The target is the 'Cold-shock' DNA-binding domain-containing protein from Pseudovibrio.

Target sequence: MNLVQFGTVKSFDHLAGKGWITPDDGSHDIMVKRAAVKKARLGQICEGQTLGFRVSGTASSAIDLWATFSNR

Starting nanobody, numbered sequentially along the chain: QVQLQESGGGLVQPGGSLRLSCAASGTILSLTLVGWYRQAPGKERELVASIEVNGRIHYAESVEGRFTISRDNVKNTLYLQMNSLKPEDTAMYYCRDHNSKSWGQGTQVTVSS

Backbone model:
């Protein structure tokens, strides 16, 4: 089941095209891939940025991202 | 210092209703991402409902159509109206804004005949 979550970007390695989001619910960090960021039209994402997302069950990565206006 | 106090939980029969409240101080709920989470014994905590700063609302699939999240900006209070309650809704319920670093004590909701 793909639950909606919110979290904070922990890191994003622009050369590797992947990074990590720390979820607000206290669960383990979730990977975020450049492809998901591009599909969401977010530009570059940075440490400290707040995102909404769903977690892909098969890849255990964040999908369907969007920017929230909480604290950028 | 941010303080969030949940209230309104209790024991209720299946099909019943409860309204949870979350009074906030030290933060302005209309200027932050806010939501209700729940945790049943032995399970991971899950997001139940949330309101983004722009007013966009999200619900967990399991509660959509039965629960309504709302925010009173004058009272700086977040609400969760829970209707058509089921035993599966039994959990400790927490409110939280995105910037909080810890969880409060929560309010217990128990749905049992």
């Amino acid at each position: 089941m793909n639950l909606v979550q919110f979290g904070t970007v922990k890191s994003f390695d622009h050369l590797a095209g992947k990074g990590w989001i720390t979820p607000d619910d206290g669960s383990h960090d979730i990977m975020v891939k450049r492809a998901a960021v591009k599909k969401a039209r977010l530009g570059q994402i940075c440490e400290g940025q707040t995102l909404g997302f769903r977690v892909s069950g098969t890849a255990s990565s964040a999908i369907d991202l969007w920017a929230t206006f909480s604290n950028r | 210092q941010v303080q969030l106090q949940e209230s309104g939980g209790g024991l209720v029969q299946p099909g019943g209703s409860l309204r949870l409240s979350c009074a906030a101080s030290g933060t302005i709920l209309s200027l932050t991402l806010v939501g209700w989470y729940r945790q049943a014994p032995g399970k991971e905590r899950e997001l139940v409902a949330s309101i983004e700063v722009n007013g966009r609302i999200h619900y967990a699939e399991s509660v959509e159509g039965r629960f309504t999240i709302s925010r009173d900006n004058v009272k700086n209070t977040l609400y969760l109206q829970m209707n058509s309650l089921k035993p599966e809704d039994t959990a400790m319920y927490y409110c939280r804004d995105h910037n909080s670093k810890s969880w409060g004590q929560g309010t217990q909701v128990t749905v049992s005949s």

Every structure here, and every stated effect on binding, is the output of a structure prediction model; none of it has been tested in a laboratory.

## Step 1: H98Q

H98 sits in CDR3. What happens when its aromatic ring, which can also hydrogen-bond, gives way to glutamine, a flexible, polar side chain with no ring?

Result: H98Q is predicted to be strongly deleterious, so the starting design remains the parent. There, H98 hydrogen-bonds to the target's D24 and T50 and packs against T50. With Q98 the model finds no placement it trusts, so there are no new contacts to compare. Glutamine can hydrogen-bond too, so the old contacts alone do not explain the size of the drop.

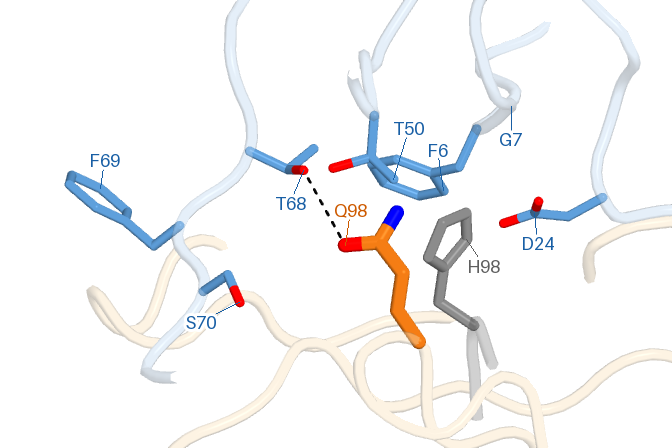
Close-up of H98Q, with the old side chain in gray, the new one in orange, and target residues including D24, T50 and T68 in blue. These views use one predicted model apiece and draw its polar contacts as dashes; the text follows the consensus of the predictions, so the two can differ.

## Step 2: L33S

L33 is a greasy CDR1 residue. What does the small, polar side chain of serine do in its place?

Result: L33S is predicted to boost binding by a large margin, and it is carried forward into a new parent. L33 packs on the target's F6. S33 instead packs on T68, and its backbone hydrogen-bonds with the backbone of T68. The whole pose shifts: L31 gains a backbone pairing with S70, T32 bonds to the backbone of T68, and H58 bonds to R54, while Y37, L47 and H58 each give up a packing contact. One inference is that a small residue lets CDR1 lie close to the target's T68 to S70 loop.

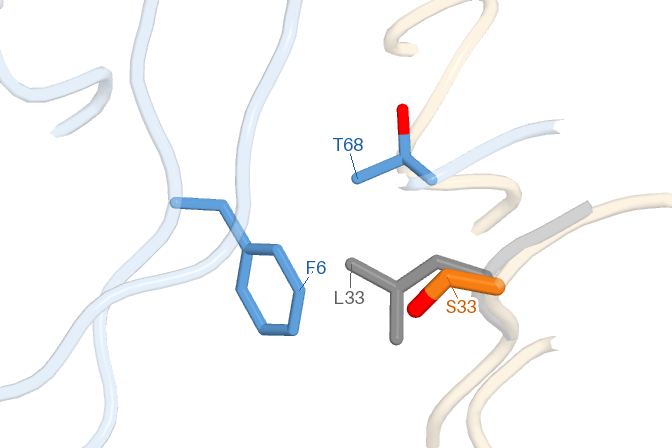
Close-up of L33S, the old binder laid onto the new pose, with the target's F6 and T68.

## Step 3: V53M

V53 lies in CDR2. Does methionine, longer and still hydrophobic, make more of this spot?

Result: Predicted affinity falls sharply with V53M, and the parent is unchanged. V53 packs on the target's F69 and S70; M53 keeps both and adds A67. Elsewhere, S50 gains packing on F6 and N99 a hydrogen bond to the backbone of T68. But the backbone hydrogen bonds from L31 to S70 and from S33 to T68 both disappear. The extra length may disturb how CDR1 sits against the loop, costing more than the added contact returns.

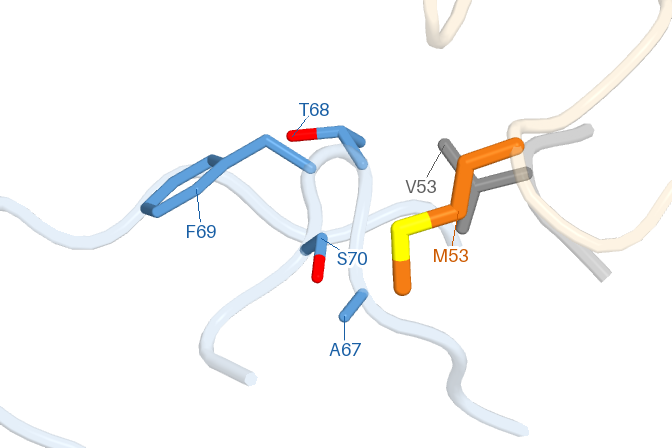
Close-up of V53M, with the target's A67, T68, F69 and S70.

## Step 4: H58F

H58 is near the end of CDR2. Can phenylalanine, which keeps an aromatic ring but cannot hydrogen-bond through it, stand in for histidine?

Result: H58F is predicted to be neutral, and the parent stays in place. H58 packs on the target's V4 and W66 and hydrogen-bonds to R54. F58 still packs on V4 and W66, and now packs on R54 instead of bonding to it. Nearby, the binder's R56 comes close to R54, a pairing of like charges, while also packing on W66. A plausible reading is that the retained aromatic packing makes up for the lost hydrogen bond.

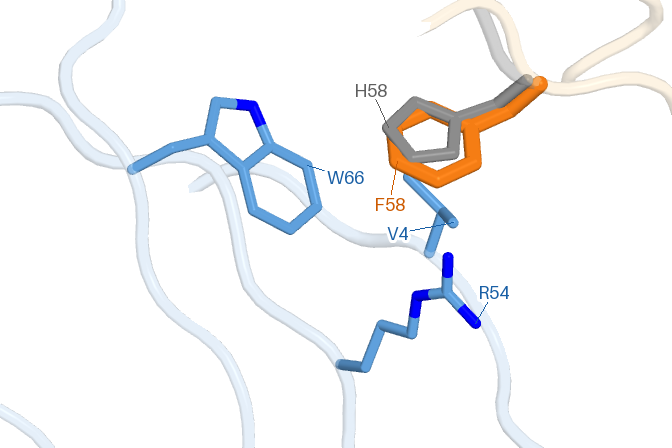
Close-up of H58F, with the target's V4, R54 and W66.

## Step 5: S50M

S50 is a small CDR2 residue. What if it becomes methionine, which is much longer and hydrophobic?

Result: S50M is predicted to be strongly deleterious and is not kept. In the parent, S50 makes only marginal contact with the target's F6, which might suggest room to fill. Yet with M50 the model no longer arrives at a dependable pose. The likeliest explanation is size: the space beside S50 may be too tight for a long side chain.

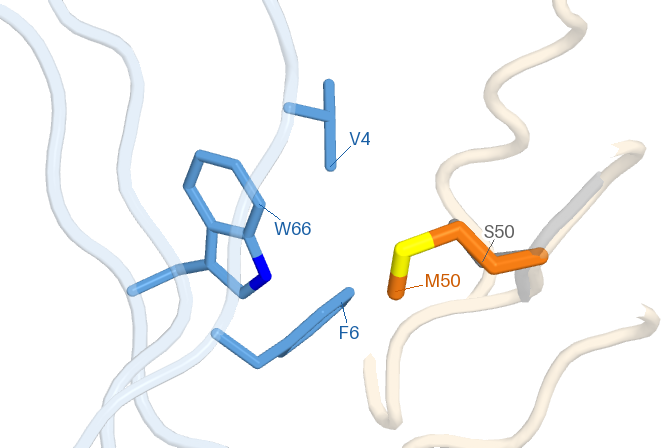
Close-up of S50M, the variant laid onto the earlier design's pose, with the target's V4, F6 and W66.

## Step 6: N99G

N99 is in CDR3. What is the effect of removing its side chain altogether by changing it to glycine?

Result: N99G is predicted to diminish binding, a plain loss, and the parent holds. N99 hydrogen-bonds to the target's T68 and packs on T68 and F69. G99 leaves only faint contact with T50 and T68. L47 and S50 gain packing on F6, and H98 gains packing on T68, but K101 loses a hydrogen bond to T8 and a salt bridge with D24. Glycine has no side chain with which to pack, which probably accounts for part of the loss.

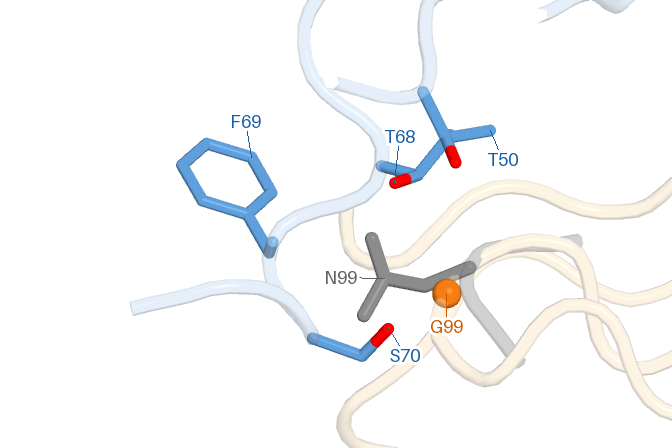
Close-up of N99G, with the target's T50, T68, F69 and S70.

## Step 7: R56I

R56 is a positively charged CDR2 residue. How much does it matter if isoleucine, uncharged and hydrophobic, takes over?

Result: Predicted affinity hardly moves. R56I is neutral, and the parent is retained. R56 forms a salt bridge with the target's D64, whereas I56 has no lasting contact with the target. Losing an attraction between opposite charges without a penalty suggests that this salt bridge adds little to the modelled binding.

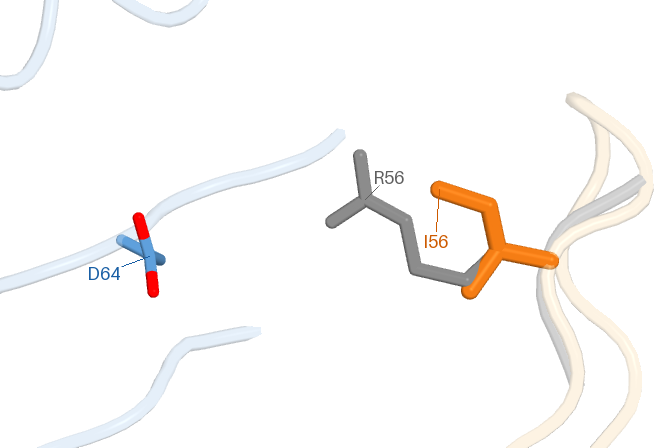
Close-up of R56I, with the target's D64.

## Step 8: V53T + H98V

Two edits arrive together. In CDR2, V53 becomes threonine, similar in size but more polar; in CDR3, H98 becomes valine, smaller and purely hydrophobic. What does the pair do?

Result: V53T + H98V is predicted to be beneficial, a plain gain, and both edits are carried forward. T53 packs on the target's F69 and S70 just as V53 does. In this parent H98 packs on F6; V98 packs on F6 and also T68. S33, L47 and S50 all gain packing on F6, while T32 loses its bond to the backbone of T68, H58 its packing on W66, and K101 its bond to T8. Closer hydrophobic packing around F6 may underlie the gain, but neither edit is tested alone, so the credit cannot be divided.

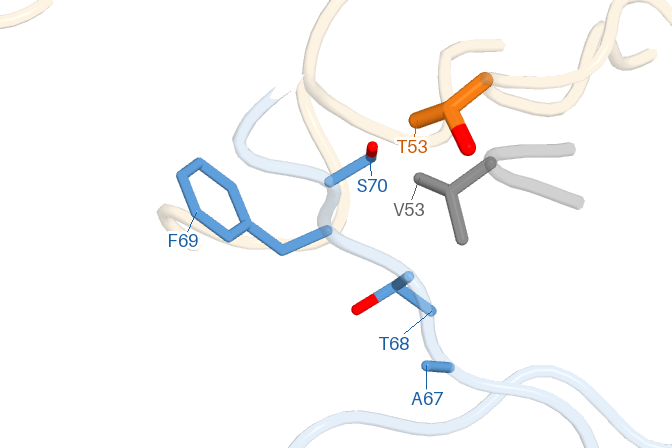
Close-up of V53T, with the target's A67, T68, F69 and S70.

## Step 9: L31G

L31 is in CDR1. What follows if its side chain is stripped away, leaving glycine?

Result: L31G is predicted to be deleterious, a plain loss, and the parent stands. L31 pairs backbone to backbone with the target's S70 and packs on R72. G31 keeps the pairing but loses the packing. In CDR3, V98 gains packing on T50, and contacts reshuffle: N99 trades its bond to T50 for one to the backbone of T68, and K101 trades its contacts with G48 and T50 for a bond to T8. Since the backbone pairing survives, the missing side chain is a reasonable suspect.

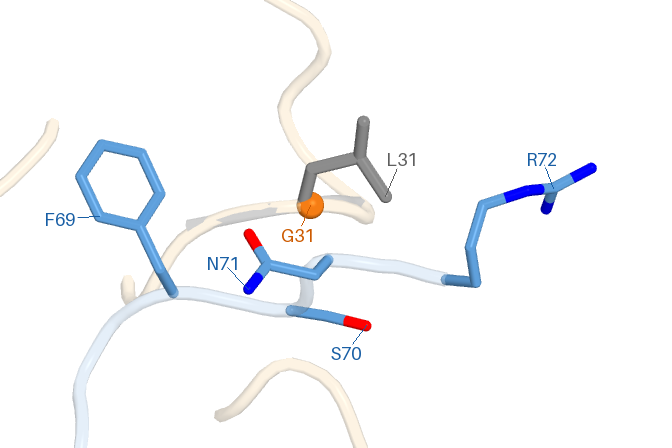
Close-up of L31G, with the target's F69, S70, N71 and R72.

## Step 10: S33W + N99S

Again two edits come together. In CDR1, S33 becomes tryptophan, the largest side chain; in CDR3, N99 becomes serine, shorter but still polar. Does the interface accommodate both?

Result: S33W + N99S is predicted to be strongly deleterious, and neither edit is kept. In the parent, S33 packs on the target's F6 and T68 and pairs with the backbone of T68, while N99 hydrogen-bonds to T50 and T68 and packs on T68 and F69. For the double variant, the model offers no pose worth trusting. Tryptophan's bulk in a place held by serine could be the trouble, but the edits are not separated, so this remains a suspicion.

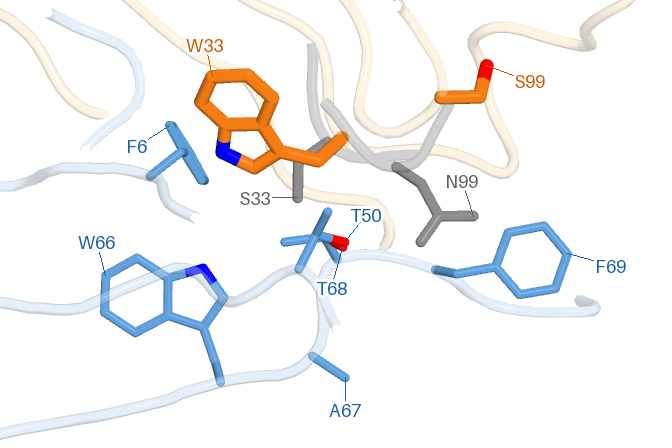
Close-up of S33W + N99S, the variant laid onto the earlier design's pose, with target residues including F6, T50, T68 and F69.

## Step 11: N99P

What if N99 becomes proline, which is rigid and has no polar group on its side chain?

Result: N99P is predicted to be neutral, leaving the parent as it is. N99's hydrogen bonds to the target's T50 and T68 vanish, yet P99 still packs on T68 and F69. K101 also loses its packing on T8. Set beside the loss with N99G, this hints that packing at position 99 matters more than hydrogen bonding, although the two edits are made in different parents.

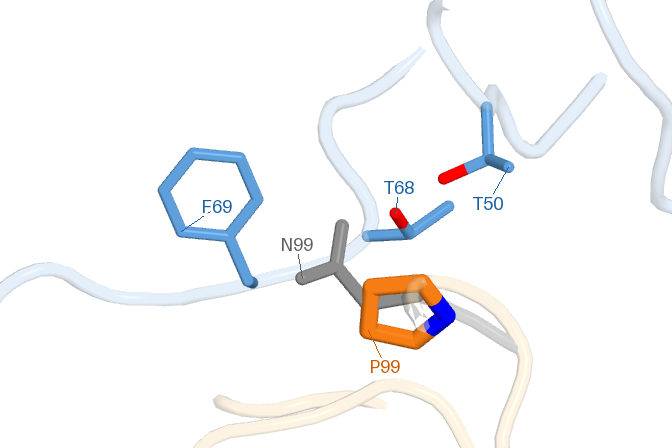
Close-up of N99P, with the target's T50, T68 and F69.

## Step 12: L31Q

Back in CDR1, how does L31 fare as glutamine, similar in length but polar?

Result: L31Q is predicted to boost binding, a plain gain, and it joins the parent. The backbone pairing with the target's S70 is preserved. L31 otherwise packs only on R72; Q31 leaves R72 and packs on F69, S70 and N71. A polar side chain probably suits the polar S70 and N71 better than leucine does.

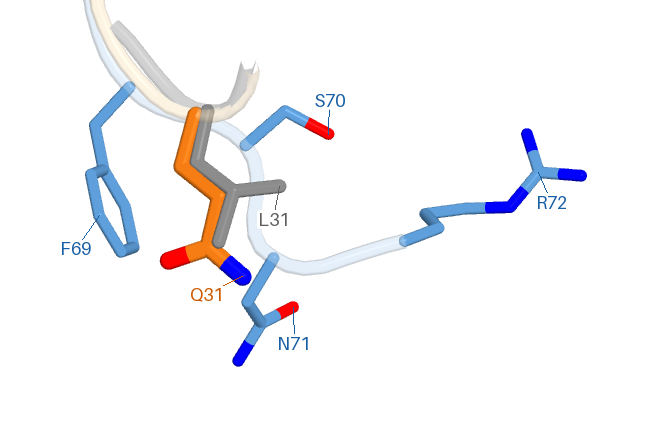
Close-up of L31Q, with the target's F69, S70, N71 and R72.

## Step 13: S50I

S50 comes up again, this time as isoleucine, branched and hydrophobic. Does this shape fit?

Result: Predicted affinity drops steeply with S50I, and the parent is kept. I50 still packs on the target's F6, as S50 does, and K101 gains a hydrogen bond to T50. Around it, though, L47 loses its packing on F6, Y37 its packing on D24, and N99 its bond to T50. The bulkier residue may be crowding its neighbors, in keeping with the result for S50M.

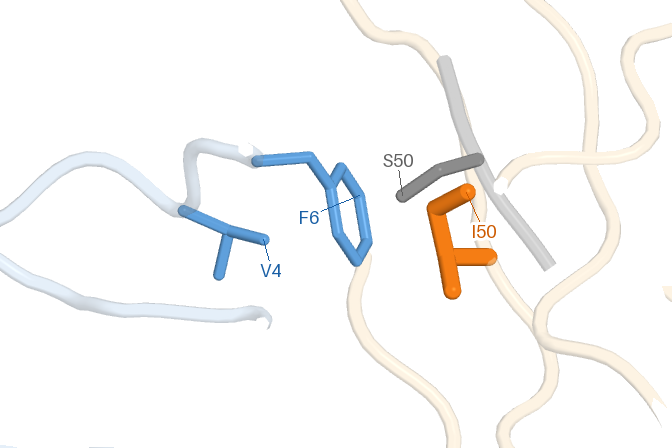
Close-up of S50I, with the target's V4 and F6.

## Step 14: E52S + R96G

Two charged residues change at once: E52 in CDR2 becomes serine, and R96 in CDR3 becomes glycine. Can the interface spare both charges?

Result: E52S + R96G is predicted to be strongly deleterious, and both edits are dropped. E52 packs on the target's F6 and W66 and hydrogen-bonds to W66; R96 forms a salt bridge with D24. With both replaced, the prediction yields no reliable pose. Losing the charge attraction to D24 is one likely contributor, but the share owed to each edit is unknown.

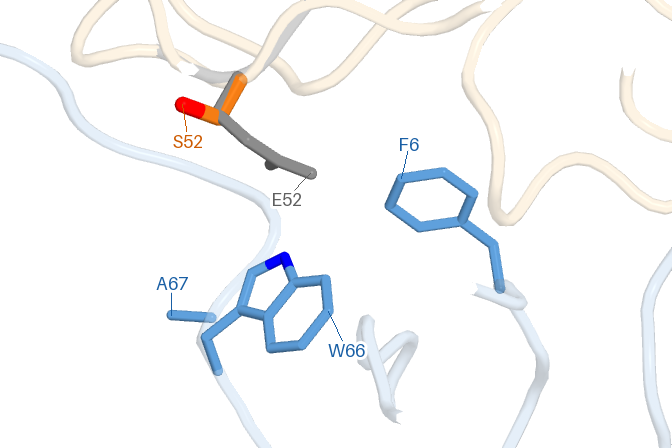
Close-up of E52S, the variant laid onto the earlier design's pose, with the target's F6, W66 and A67.

## Step 15: R56V

Does replacing R56 with valine, small and uncharged, make a difference in this newer parent?

Result: R56V is predicted to be neutral, so the parent does not change. Here R56 sits near the target's R54, where like charges should repel, and V56 has no stable contact with the target. Any relief from removing that repulsion appears too small to register.

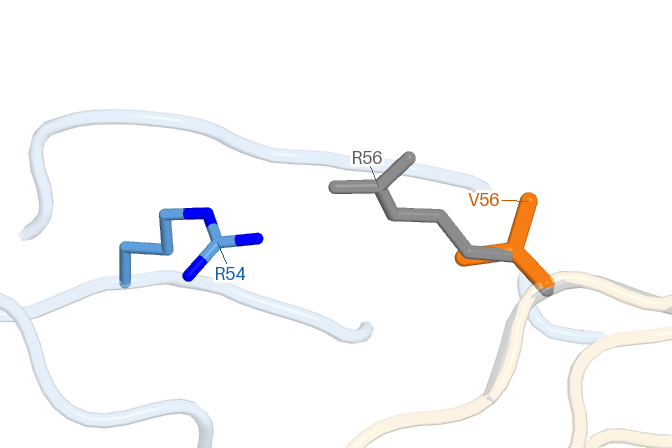
Close-up of R56V, with the target's R54.

## Step 16: V98Y

V98 sits in CDR3. What if it becomes tyrosine, a much larger aromatic residue with a hydroxyl group?

Result: V98Y is predicted to be strongly deleterious, and the parent keeps V98. That valine packs on the target's F6 and T68; with Y98 the model cannot place the binder with confidence. Tyrosine may simply be too large for the space that valine fills.

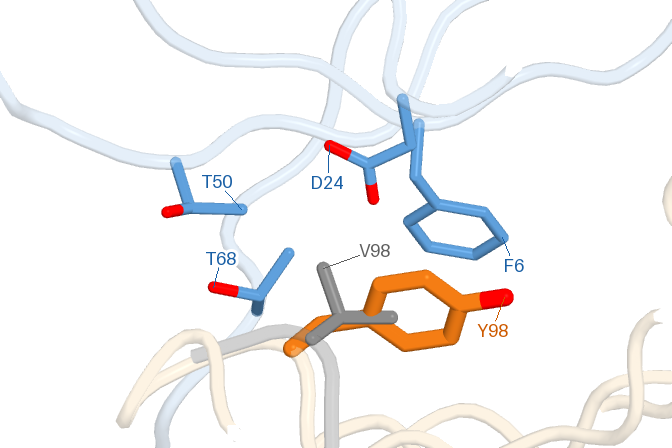
Close-up of V98Y, with the target's F6, D24, T50 and T68.

## The final design

The best design is the parent that emerges from step 12. It differs from the start by L31Q, L33S, V53T and H98V, and its predicted affinity is far higher than that of the starting nanobody.

Final nanobody sequence: QVQLQESGGGLVQPGGSLRLSCAASGTILSQTSVGWYRQAPGKERELVASIETNGRIHYAESVEGRFTISRDNVKNTLYLQMNSLKPEDTAMYYCRDVNSKSWGQGTQVTVSS

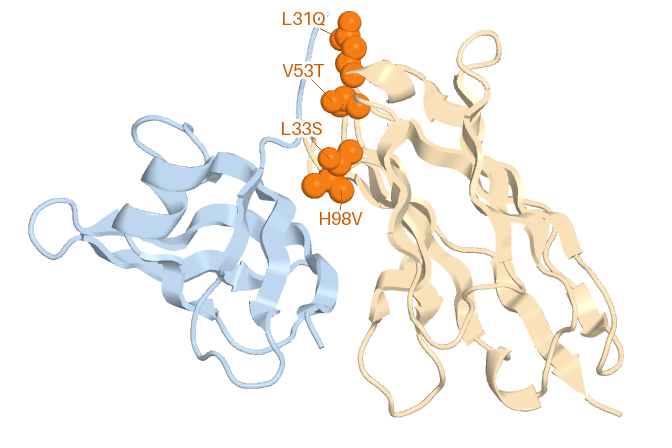
The whole final complex, with the target in pale blue, the binder in pale orange, and the side chains that differ from the start as orange spheres.

## What this target wants from a binder

The predictions favor a CDR1 that runs along the target's F69 to N71 loop and pairs with it through its backbone. Position 31 does best with a polar side chain long enough to reach the loop: glutamine beats leucine, and glycine is worse. Position 33 favors small serine over leucine; tryptophan fails there, though only in company with N99S.

F6 is the hydrophobic center, touched by S33, L47, S50, E52 and V98. Position 50 should stay small, since methionine and isoleucine are both strongly deleterious. Position 98 favors compact valine, with the doubt that it arrives alongside V53T; tyrosine fails there, as does glutamine in the starting design. Position 53 suits valine or threonine, but not the longer methionine. Position 99 needs a side chain that packs on T68 and F69: asparagine and proline serve equally well, and glycine does not.

For charge, it looks wise to keep R96 facing D24 and E52 beside W66, though they are only tested together. Position 56 is free to vary, and position 58 accepts histidine or phenylalanine. Above all, the predictions advise against adding bulk where a small residue already fits, even when the larger one seems to gain a contact.